Substitutions in an antibody Fv directed at a PIN domain-containing protein

A glutamate on one of the target's helices distinguishes this site, accepting hydrogen bonds from an asparagine and a histidine of the starting antibody. The target is a PIN domain-containing protein from Bacillales, and the binder is an Fv fragment. Every structure and binding outcome described here is computed rather than measured.

Target sequence: MAERKSGEMKQYTIDTNVLRYKANSKAEPSHKKAAKLFWKQVIQEIQDGEAIIGVPQEVIRELKFQSSTLSPKENEHISDLLEPCQEVLPDLANINIEHKIREMSAYVRSEFTTVVDERKMEYPAVADSRILHAAYYSDSVLVTSNIKEFLLYPLLFDDWNRLYDLLNKEYVNIPTELYQEIHKDPFFKSLLSDFHGLNQAIEDNEQPDT

Starting design: VH: EVQLQQSGPELVKPGASVKMSCKASGYILLEGNMHWVKQKPGQGLEWIGYINLVFGVTKYNEKFKGKATLTSDKSSSTAYMELSSLTSEDSAVYYCARAVNDIYWGQGTLVTVSA VL: DIVMTQSPATLSVTPGDRVSLSCRASQSIGKFLHWYRQKSHESPRLLIKYASTLESGIPSRFSGSGSGSDFTLSINSVEPEDVGVYYCQNAGKYPRTFGSGTKLEIK

Modelled complex:
Amino acid sequence: MAERKSGEMKQYTIDTNVLRYKANSKAEPSHKKAAKLFWKQVIQEIQDGEAIIGVPQEVIRELKFQSSTLSPKENEHISDLLEPCQEVLPDLANINIEHKIREMSAYVRSEFTTVVDERKMEYPAVADSRILHAAYYSDSVLVTSNIKEFLLYPLLFDDWNRLYDLLNKEYVNIPTELYQEIHKDPFFKSLLSDFHGLNQAIEDNEQPDT
Amino acid sequence: EVQLQQSGPELVKPGASVKMSCKASGYILLEGNMHWVKQKPGQGLEWIGYINLVFGVTKYNEKFKGKATLTSDKSSSTAYMELSSLTSEDSAVYYCARAVNDIYWGQGTLVTVSA
Amino acid sequence: DIVMTQSPATLSVTPGDRVSLSCRASQSIGKFLHWYRQKSHESPRLLIKYASTLESGIPSRFSGSGSGSDFTLSINSVEPEDVGVYYCQNAGKYPRTFGSGTKLEIK
């Protein structure tokens, strides 16, 4: 597997807690500190022209649903944080891709001992599947505090450092031997081929009339 | 492509209120901040505040608290600004602007306060 | 509030000249500085975002530099269509603030 080249434009896709831990006055202090450090680093990268932050439509939906339970100050802080972000397109709910992501996760979870840094792969909820898809479509580093729900993500690529653990401030990579074992499996190859085919159909549909 | 269409010019009397609109079209129905900017004739630009179209959350320049009120209608992708207790100092062009990595400006709404 | 100071107030030039417009922030804003051009009877148009990033569709003769509190917009070879008022904007802190503008005129 190839390492990600230094100095290239980095695209981040963030989940809801990357925003919430920064903005929520009642967040666990260690979580808030981790989010503050991430945002400080990424804002520097944006200022230097080295990064873009994307926010999935599913995250926007979650924030909208939560907004009535957040304080006015928290909602204002989130609105401020969204200013340097861009929307991750497309956000078309795609039941077939969501199902395929969950199907691949379930298969890998049941057929392999997928434990990375003491974290065992979980079966993602529909919302997490949509976030994962948005990150994949935008060719992003996925930033999350919920690593177990996203351990499929690095398996979708042939390079390193695709999944970033917000709380531990480090990339999470699948060990090389485990990665190769999973990628040799004929059924996983079939599922991955299906996943790529479904995403190809979306890419063909992304070019609206200008 | 994002487009911002603002309501037409207003001629109003001192002490009255005026409400103007800014309608967004394109991809921006659910996210981002809509900013409002004042420009008096022959003068520079002054930031009034923003409203987040998703949450309805507002932030104001302290100078405009009590003068400007920002609201939105999510179903029509329209932001509104109401100016109250109008004086001649409020005569200006008012712009809406949308920031989503790129920045888009409306065409402006002229407000003339005249006795 | 961050005060944005632009100079000169007016710049009269001949087509083909290289020009530089100055913008100074009263406090550091990193690279969160945008440049706009406003032509007569038009809304402002973004030229440069984040101090140095050229907006799509803007001619390459425009460039921006600077970080912290001192920023420069450069036009390599001025053309008649470049006439207008140029504003810098603090995009790093609230309230957002604009400079007073530099009017670019053709002799």

Binder residues are marked HC (heavy chain) or LC (light chain), and unmarked residues belong to the target. Numbering is sequential along each chain and follows no antibody scheme. Each design is made from and compared with the reference, the best design so far, which at first is the starting design.

1. The model says that LC Tyr50Phe weakens the interface with the target. In CDR-L2, the tyrosine rests against Ile46, whereas phenylalanine hardly reaches it. The hydroxyl has no evident hydrogen-bond partner on the target, so it may help indirectly, by positioning the ring. The tyrosine is retained.

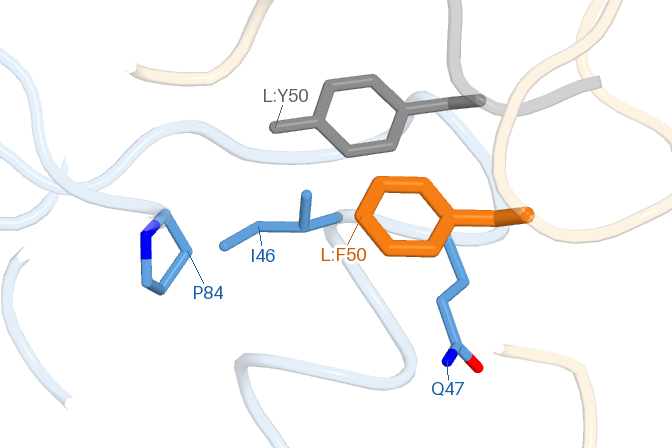
LC Tyr50Phe is shown with the old side chain in gray, the new one in orange and target residues Ile46, Gln47 and Pro84 in blue. Only one of the repeated predictions is pictured each time, with dashes for its possible hydrogen bonds; the text counts only contacts that most of the models share.

2. Here HC Glu31Phe is examined, and predicted binding is enhanced by it. The CDR-H1 glutamate lies against Ile60 and Glu87, close to the negative charge of the latter. Phenylalanine keeps these neighbours and adds Leu82 and Gln86. The gain probably reflects both relief of charge repulsion and fuller burial of a partly hydrophobic patch. This design becomes the reference.

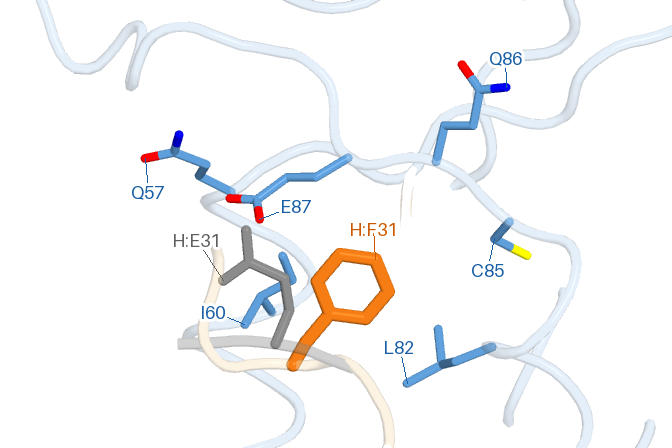
HC Glu31Phe is shown with target residues Gln57, Ile60, Leu82, Cys85, Gln86 and Glu87.

3. It would seem that LC Lys31Tyr leaves predicted affinity far lower. In the reference, this CDR-L1 lysine contacts Gln47 and forms a salt bridge with Asp48. Tyrosine still meets Gln47 but has no charge to offer the aspartate, which is the likely source of the loss. The lysine stays.

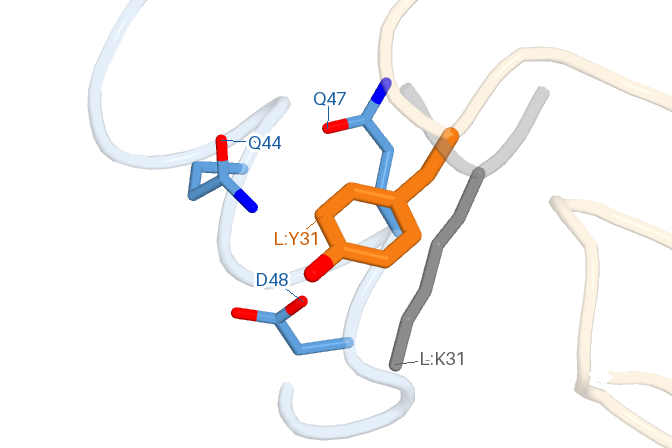
LC Lys31Tyr appears beside target residues Gln44, Gln47 and Asp48.

4. It is HC Phe31Tyr/HC Lys59Asn/LC Lys31Thr that is evaluated next, and the result is a far looser predicted binder than the reference. The complex cannot be modelled with confidence, so the new contacts are unknown. The substitutions remove the charges that pair HC Lys59, in CDR-H2, with Glu76 and Asp80, and LC Lys31 with Asp48. They also add a hydroxyl to the ring that lay against Ile60 and Leu82. Lost charge pairing is a plausible cause, but no single change can be blamed, and none is kept.

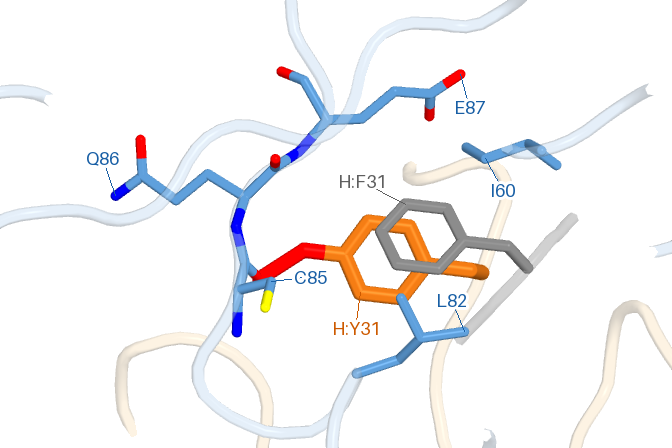
HC Phe31Tyr is drawn with target residues Ile60, Leu82, Cys85, Gln86 and Glu87.

5. Introducing HC Val100Gly/LC Thr53Gln raises the binder's predicted affinity. In CDR-L2, threonine only grazes Gly49, while the longer glutamine hydrogen-bonds to the backbone of Ile46 and Gln47. In CDR-H3, valine's marginal contact with Cys85 gives way to glycine's equally faint contact with Glu83 and Pro84. Elsewhere, the backbones of HC Leu30 and LC Lys31 gain hydrogen bonds to Glu87 and Gln47 respectively, and LC Arg96 forms a salt bridge with Glu83. The Fv may be settling more closely, though either substitution could be responsible. Both enter the reference.

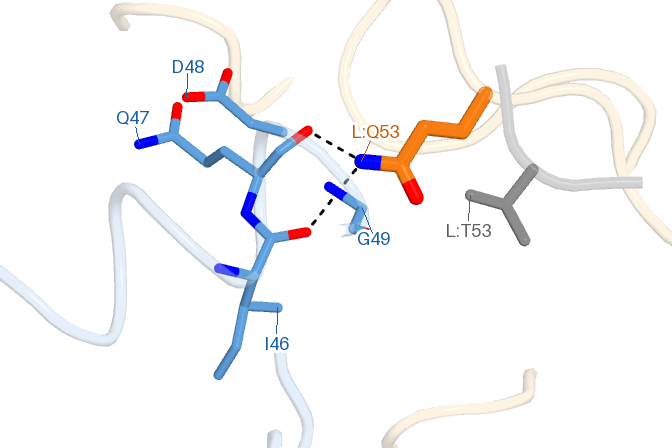
LC Thr53Gln is shown with target residues Ile46, Gln47, Asp48 and Gly49.

6. According to the model, HC Tyr27Asp/HC Leu29Met leaves the interface about as strong as before. Within CDR-H1, aspartate gives up the tyrosine's contact with Leu89, and methionine only brushes Glu87, against which leucine was seated. The backbone hydrogen bond from HC Leu30 to Glu87 also disappears. These contacts appear to contribute little, and the reference is unchanged.

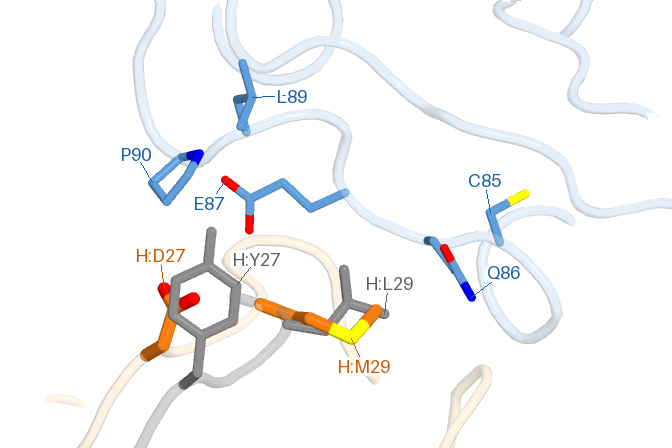
HC Tyr27Asp/HC Leu29Met is shown with target residues Gln86, Glu87, Leu89 and Pro90.

7. Here HC Phe55Leu is examined, and computed binding is essentially unaffected. The CDR-H2 phenylalanine lies against Leu63, Lys64 and Leu82, while leucine contacts Leu63 and Ile78, and nearby HC Val57 gains contact with Ser79. One hydrophobic arrangement seems to replace another, with no need for an aromatic ring. The reference stands.

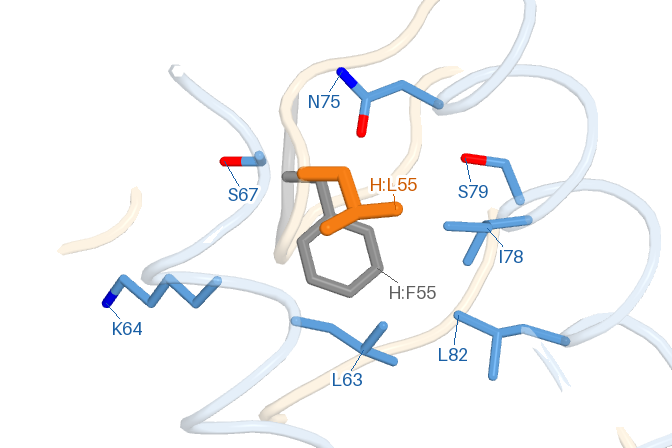
HC Phe55Leu appears among target residues including Leu63, Lys64, Ile78, Ser79 and Leu82.

8. It would seem that HC Ala99Gln/HC Asn101Val leaves expected affinity about where it was. In CDR-H3, alanine fits against Glu83, but the larger glutamine scarcely meets it. Valine keeps the asparagine's contact with Gln86 and extends to Pro84 and Cys85. The changes may offset each other, or both may be minor. Neither is carried forward.

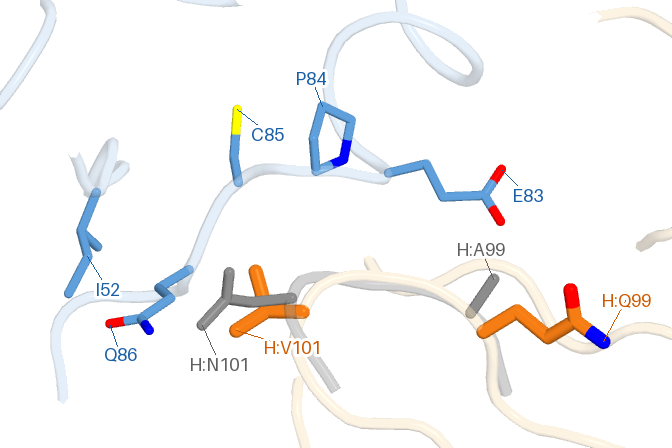
HC Ala99Gln/HC Asn101Val is drawn with target residues Ile52, Glu83, Pro84, Cys85 and Gln86.

9. The substitution under evaluation is HC Val57Ser, and the resulting binder is predicted to be about as tight as the reference. This CDR-H2 valine rests on Asn75 and Glu76. Serine keeps Asn75, loses Glu76 and hydrogen-bonds to Ser79, while HC Phe55 gains contact with Ile78. The new interactions may simply repay the lost packing. The reference is not replaced.

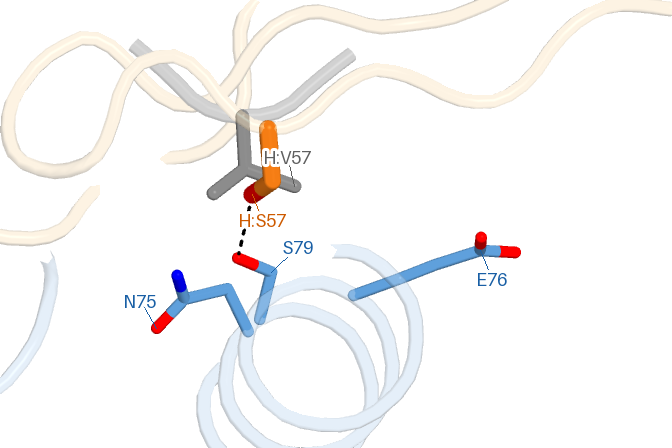
HC Val57Ser is shown beside target residues Asn75, Glu76 and Ser79.

10. Introducing HC Phe55Leu/HC Val57Ser/LC Gly30Asp raises modelled affinity for the target. Leucine keeps Leu63 and exchanges Lys64 and Leu82 for Asn75, Ile78 and Ser79. Serine leaves Glu76 but hydrogen-bonds to Ser79 and the backbone of Asn75. HC Val54 now reaches Leu63, and HC Gly100 makes a backbone-to-backbone hydrogen bond with Glu83, although HC Leu30 loses its bond to Glu87. In CDR-L1, aspartate only skims Gln47, as glycine did. Each HC substitution was neutral alone, so the smaller side chains may together let CDR-H2 fit the helix better, but a contribution from LC Asp30 cannot be excluded. All three pass into the reference.

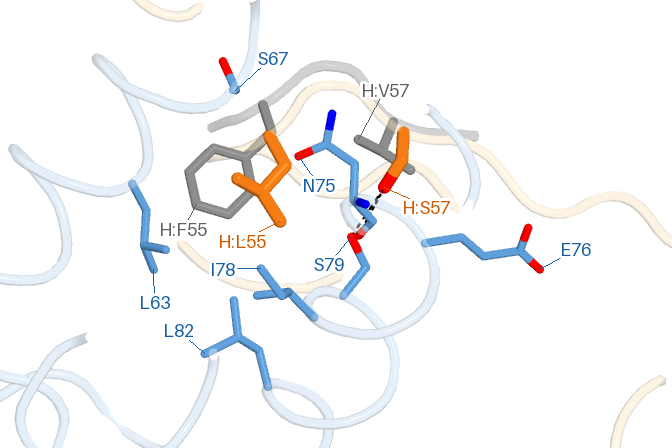
HC Phe55Leu/HC Val57Ser is shown with target residues including Leu63, Asn75, Glu76, Ile78 and Ser79.

11. The model says that LC Gln53Leu leaves the strength of the interface essentially intact. Leucine cannot make glutamine's hydrogen bonds to the backbone of Ile46 and Gln47, but it keeps contact with Gly49 and adds Asp48. Packing can apparently stand in for those bonds, perhaps because polar groups must shed water to form them. The reference keeps glutamine.

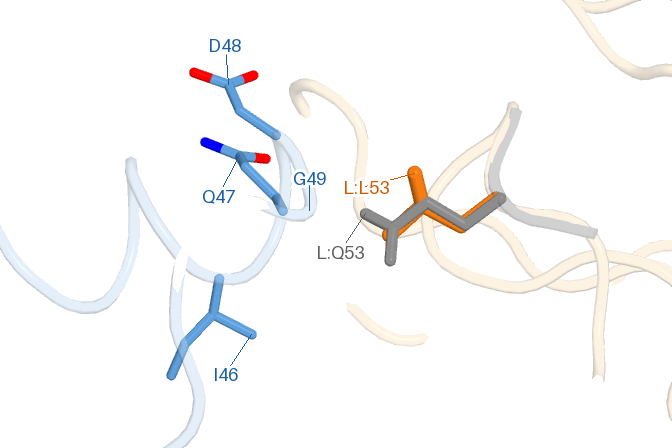
LC Gln53Leu appears with target residues Ile46, Gln47, Asp48 and Gly49.

12. Here HC Tyr27Lys is examined, and predicted binding is little affected. In the current reference, the tyrosine makes only glancing contact with Leu89, Pro90 and Glu206, and lysine merely grazes Leu89. With an acid and a base both tolerated, this position appears peripheral. The substitution is not adopted.

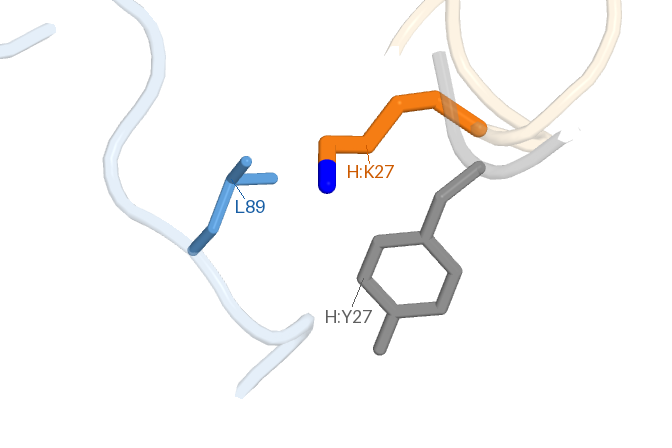
HC Tyr27Lys is shown near target residue Leu89, with the old binder superimposed on the new pose.

13. It would seem that HC Asn52Tyr/HC Ser57Phe leaves computed affinity much lower. Tyrosine keeps the asparagine's contact with Ser79 and adds Leu82. Phenylalanine lies against Pro72 and Asn75 but forfeits serine's hydrogen bonds. Their CDR-H2 neighbours also disengage, HC Tyr50 from Ser79 and HC Val54 from Ile60 and Leu63. The added bulk probably props the loop away from the target, although the share of each ring is unresolved. Both substitutions are discarded.

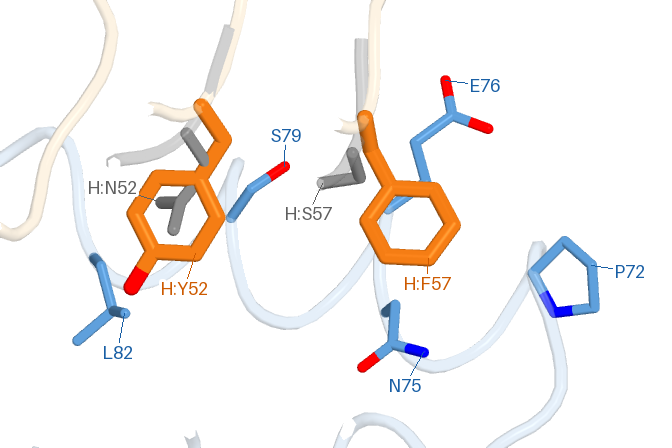
HC Asn52Tyr/HC Ser57Phe is drawn with target residues Pro72, Asn75, Glu76, Ser79 and Leu82.

14. It is HC Phe31Met/HC Leu55Val/HC Asn101Lys that is evaluated here, and the binder is expected to hold about as tightly as the reference. Methionine reproduces the phenylalanine's contacts with Val55, Ile60, Leu82, Cys85, Gln86 and Glu87, suggesting that nonpolar bulk matters more than aromaticity. Valine keeps Leu63 and Asn75 but trades Ile78 and Ser79 for Ser67, and HC Ser57 loses its hydrogen bond to Ser79. Lysine, like asparagine, contacts Ile52 and Gln86. The reference remains as it is.

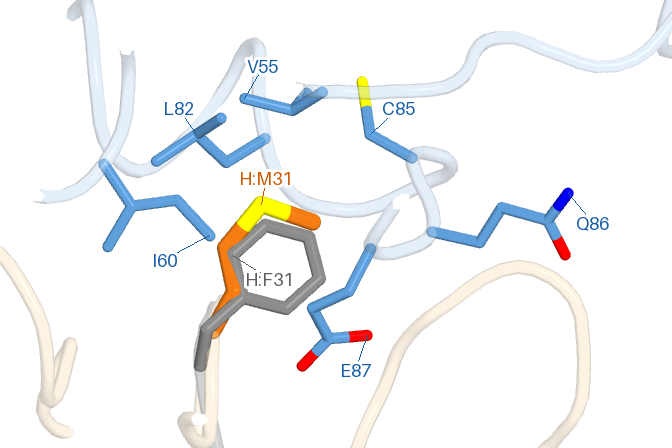
HC Phe31Met is shown with target residues Val55, Ile60, Leu82, Cys85, Gln86 and Glu87.

15. Introducing LC Phe32Tyr/LC Tyr50Lys/LC Tyr94Gly sharply lowers predicted affinity. LC Tyr32 keeps Ile43 but loses Gln47, LC Lys50 keeps Gln47 but loses Ile46, and glycine in CDR-L3 removes a faint contact with Asp80 and Glu83. LC Arg96 gains a salt bridge with Asp80, yet HC Val54 parts from Leu63 and HC Gly100 loses its bond to Glu83. The loss at Ile46 echoes design 1 and suggests that aromatic packing matters here, although the three effects cannot be separated. None of the substitutions is kept.

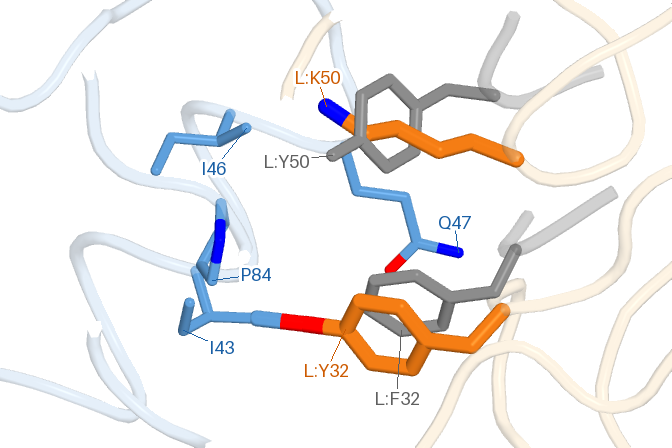
LC Phe32Tyr/LC Tyr50Lys appears with target residues Ile43, Ile46, Gln47 and Pro84.

The best design overall is design 10, which differs from the start by HC Glu31Phe/HC Phe55Leu/HC Val57Ser/HC Val100Gly/LC Gly30Asp/LC Thr53Gln. Its interface is modelled with confidence, and it is predicted to bind far better than the starting design.

Final design: VH: EVQLQQSGPELVKPGASVKMSCKASGYILLFGNMHWVKQKPGQGLEWIGYINLVLGSTKYNEKFKGKATLTSDKSSSTAYMELSSLTSEDSAVYYCARAGNDIYWGQGTLVTVSA VL: DIVMTQSPATLSVTPGDRVSLSCRASQSIDKFLHWYRQKSHESPRLLIKYASQLESGIPSRFSGSGSGSDFTLSINSVEPEDVGVYYCQNAGKYPRTFGSGTKLEIK

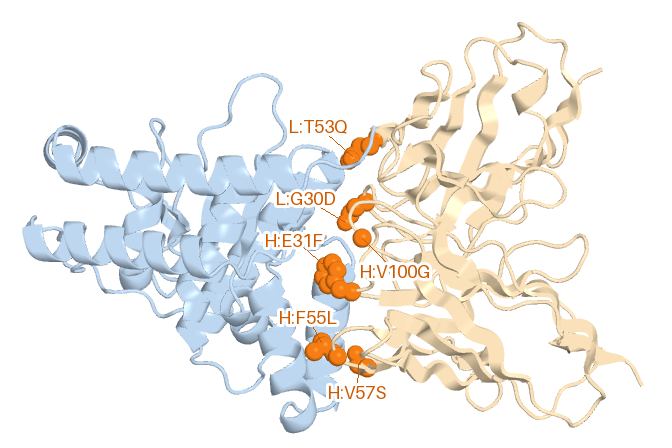
The whole final complex is shown with the target in pale blue, the binder in pale orange and the side chains that differ from the start as orange spheres.

The predictions favor a binder that complements the target's acidic residues and covers the hydrophobic patches between them. At HC position 31 they prefer a large nonpolar side chain, phenylalanine or apparently methionine, against Ile60 and Leu82. A positive charge at LC position 31, facing Asp48, is strongly favored. HC Lys59 pairs similarly with Glu76 and Asp80, though it is never changed alone. Glu83 is held by HC Asn33, HC His35, LC Arg96 and the backbone of HC Gly100, a network whose importance is inferred mainly from the modelled structure.

In CDR-H2, the predictions favor compact residues at HC positions 52 and 57, with moderately sized hydrophobic ones at HC positions 54 and 55. Around Ile43, Ile46 and Gln47, they support keeping LC Tyr50 and, less directly, LC Phe32. LC position 53 accepts glutamine or leucine, and HC positions 27 and 101 appear permissive. The predictions argue against an acid at HC position 31 beside Glu87, removal of the salt-bridging lysines, paired bulky rings at HC positions 52 and 57, and substitutions that draw LC position 50 away from Ile46.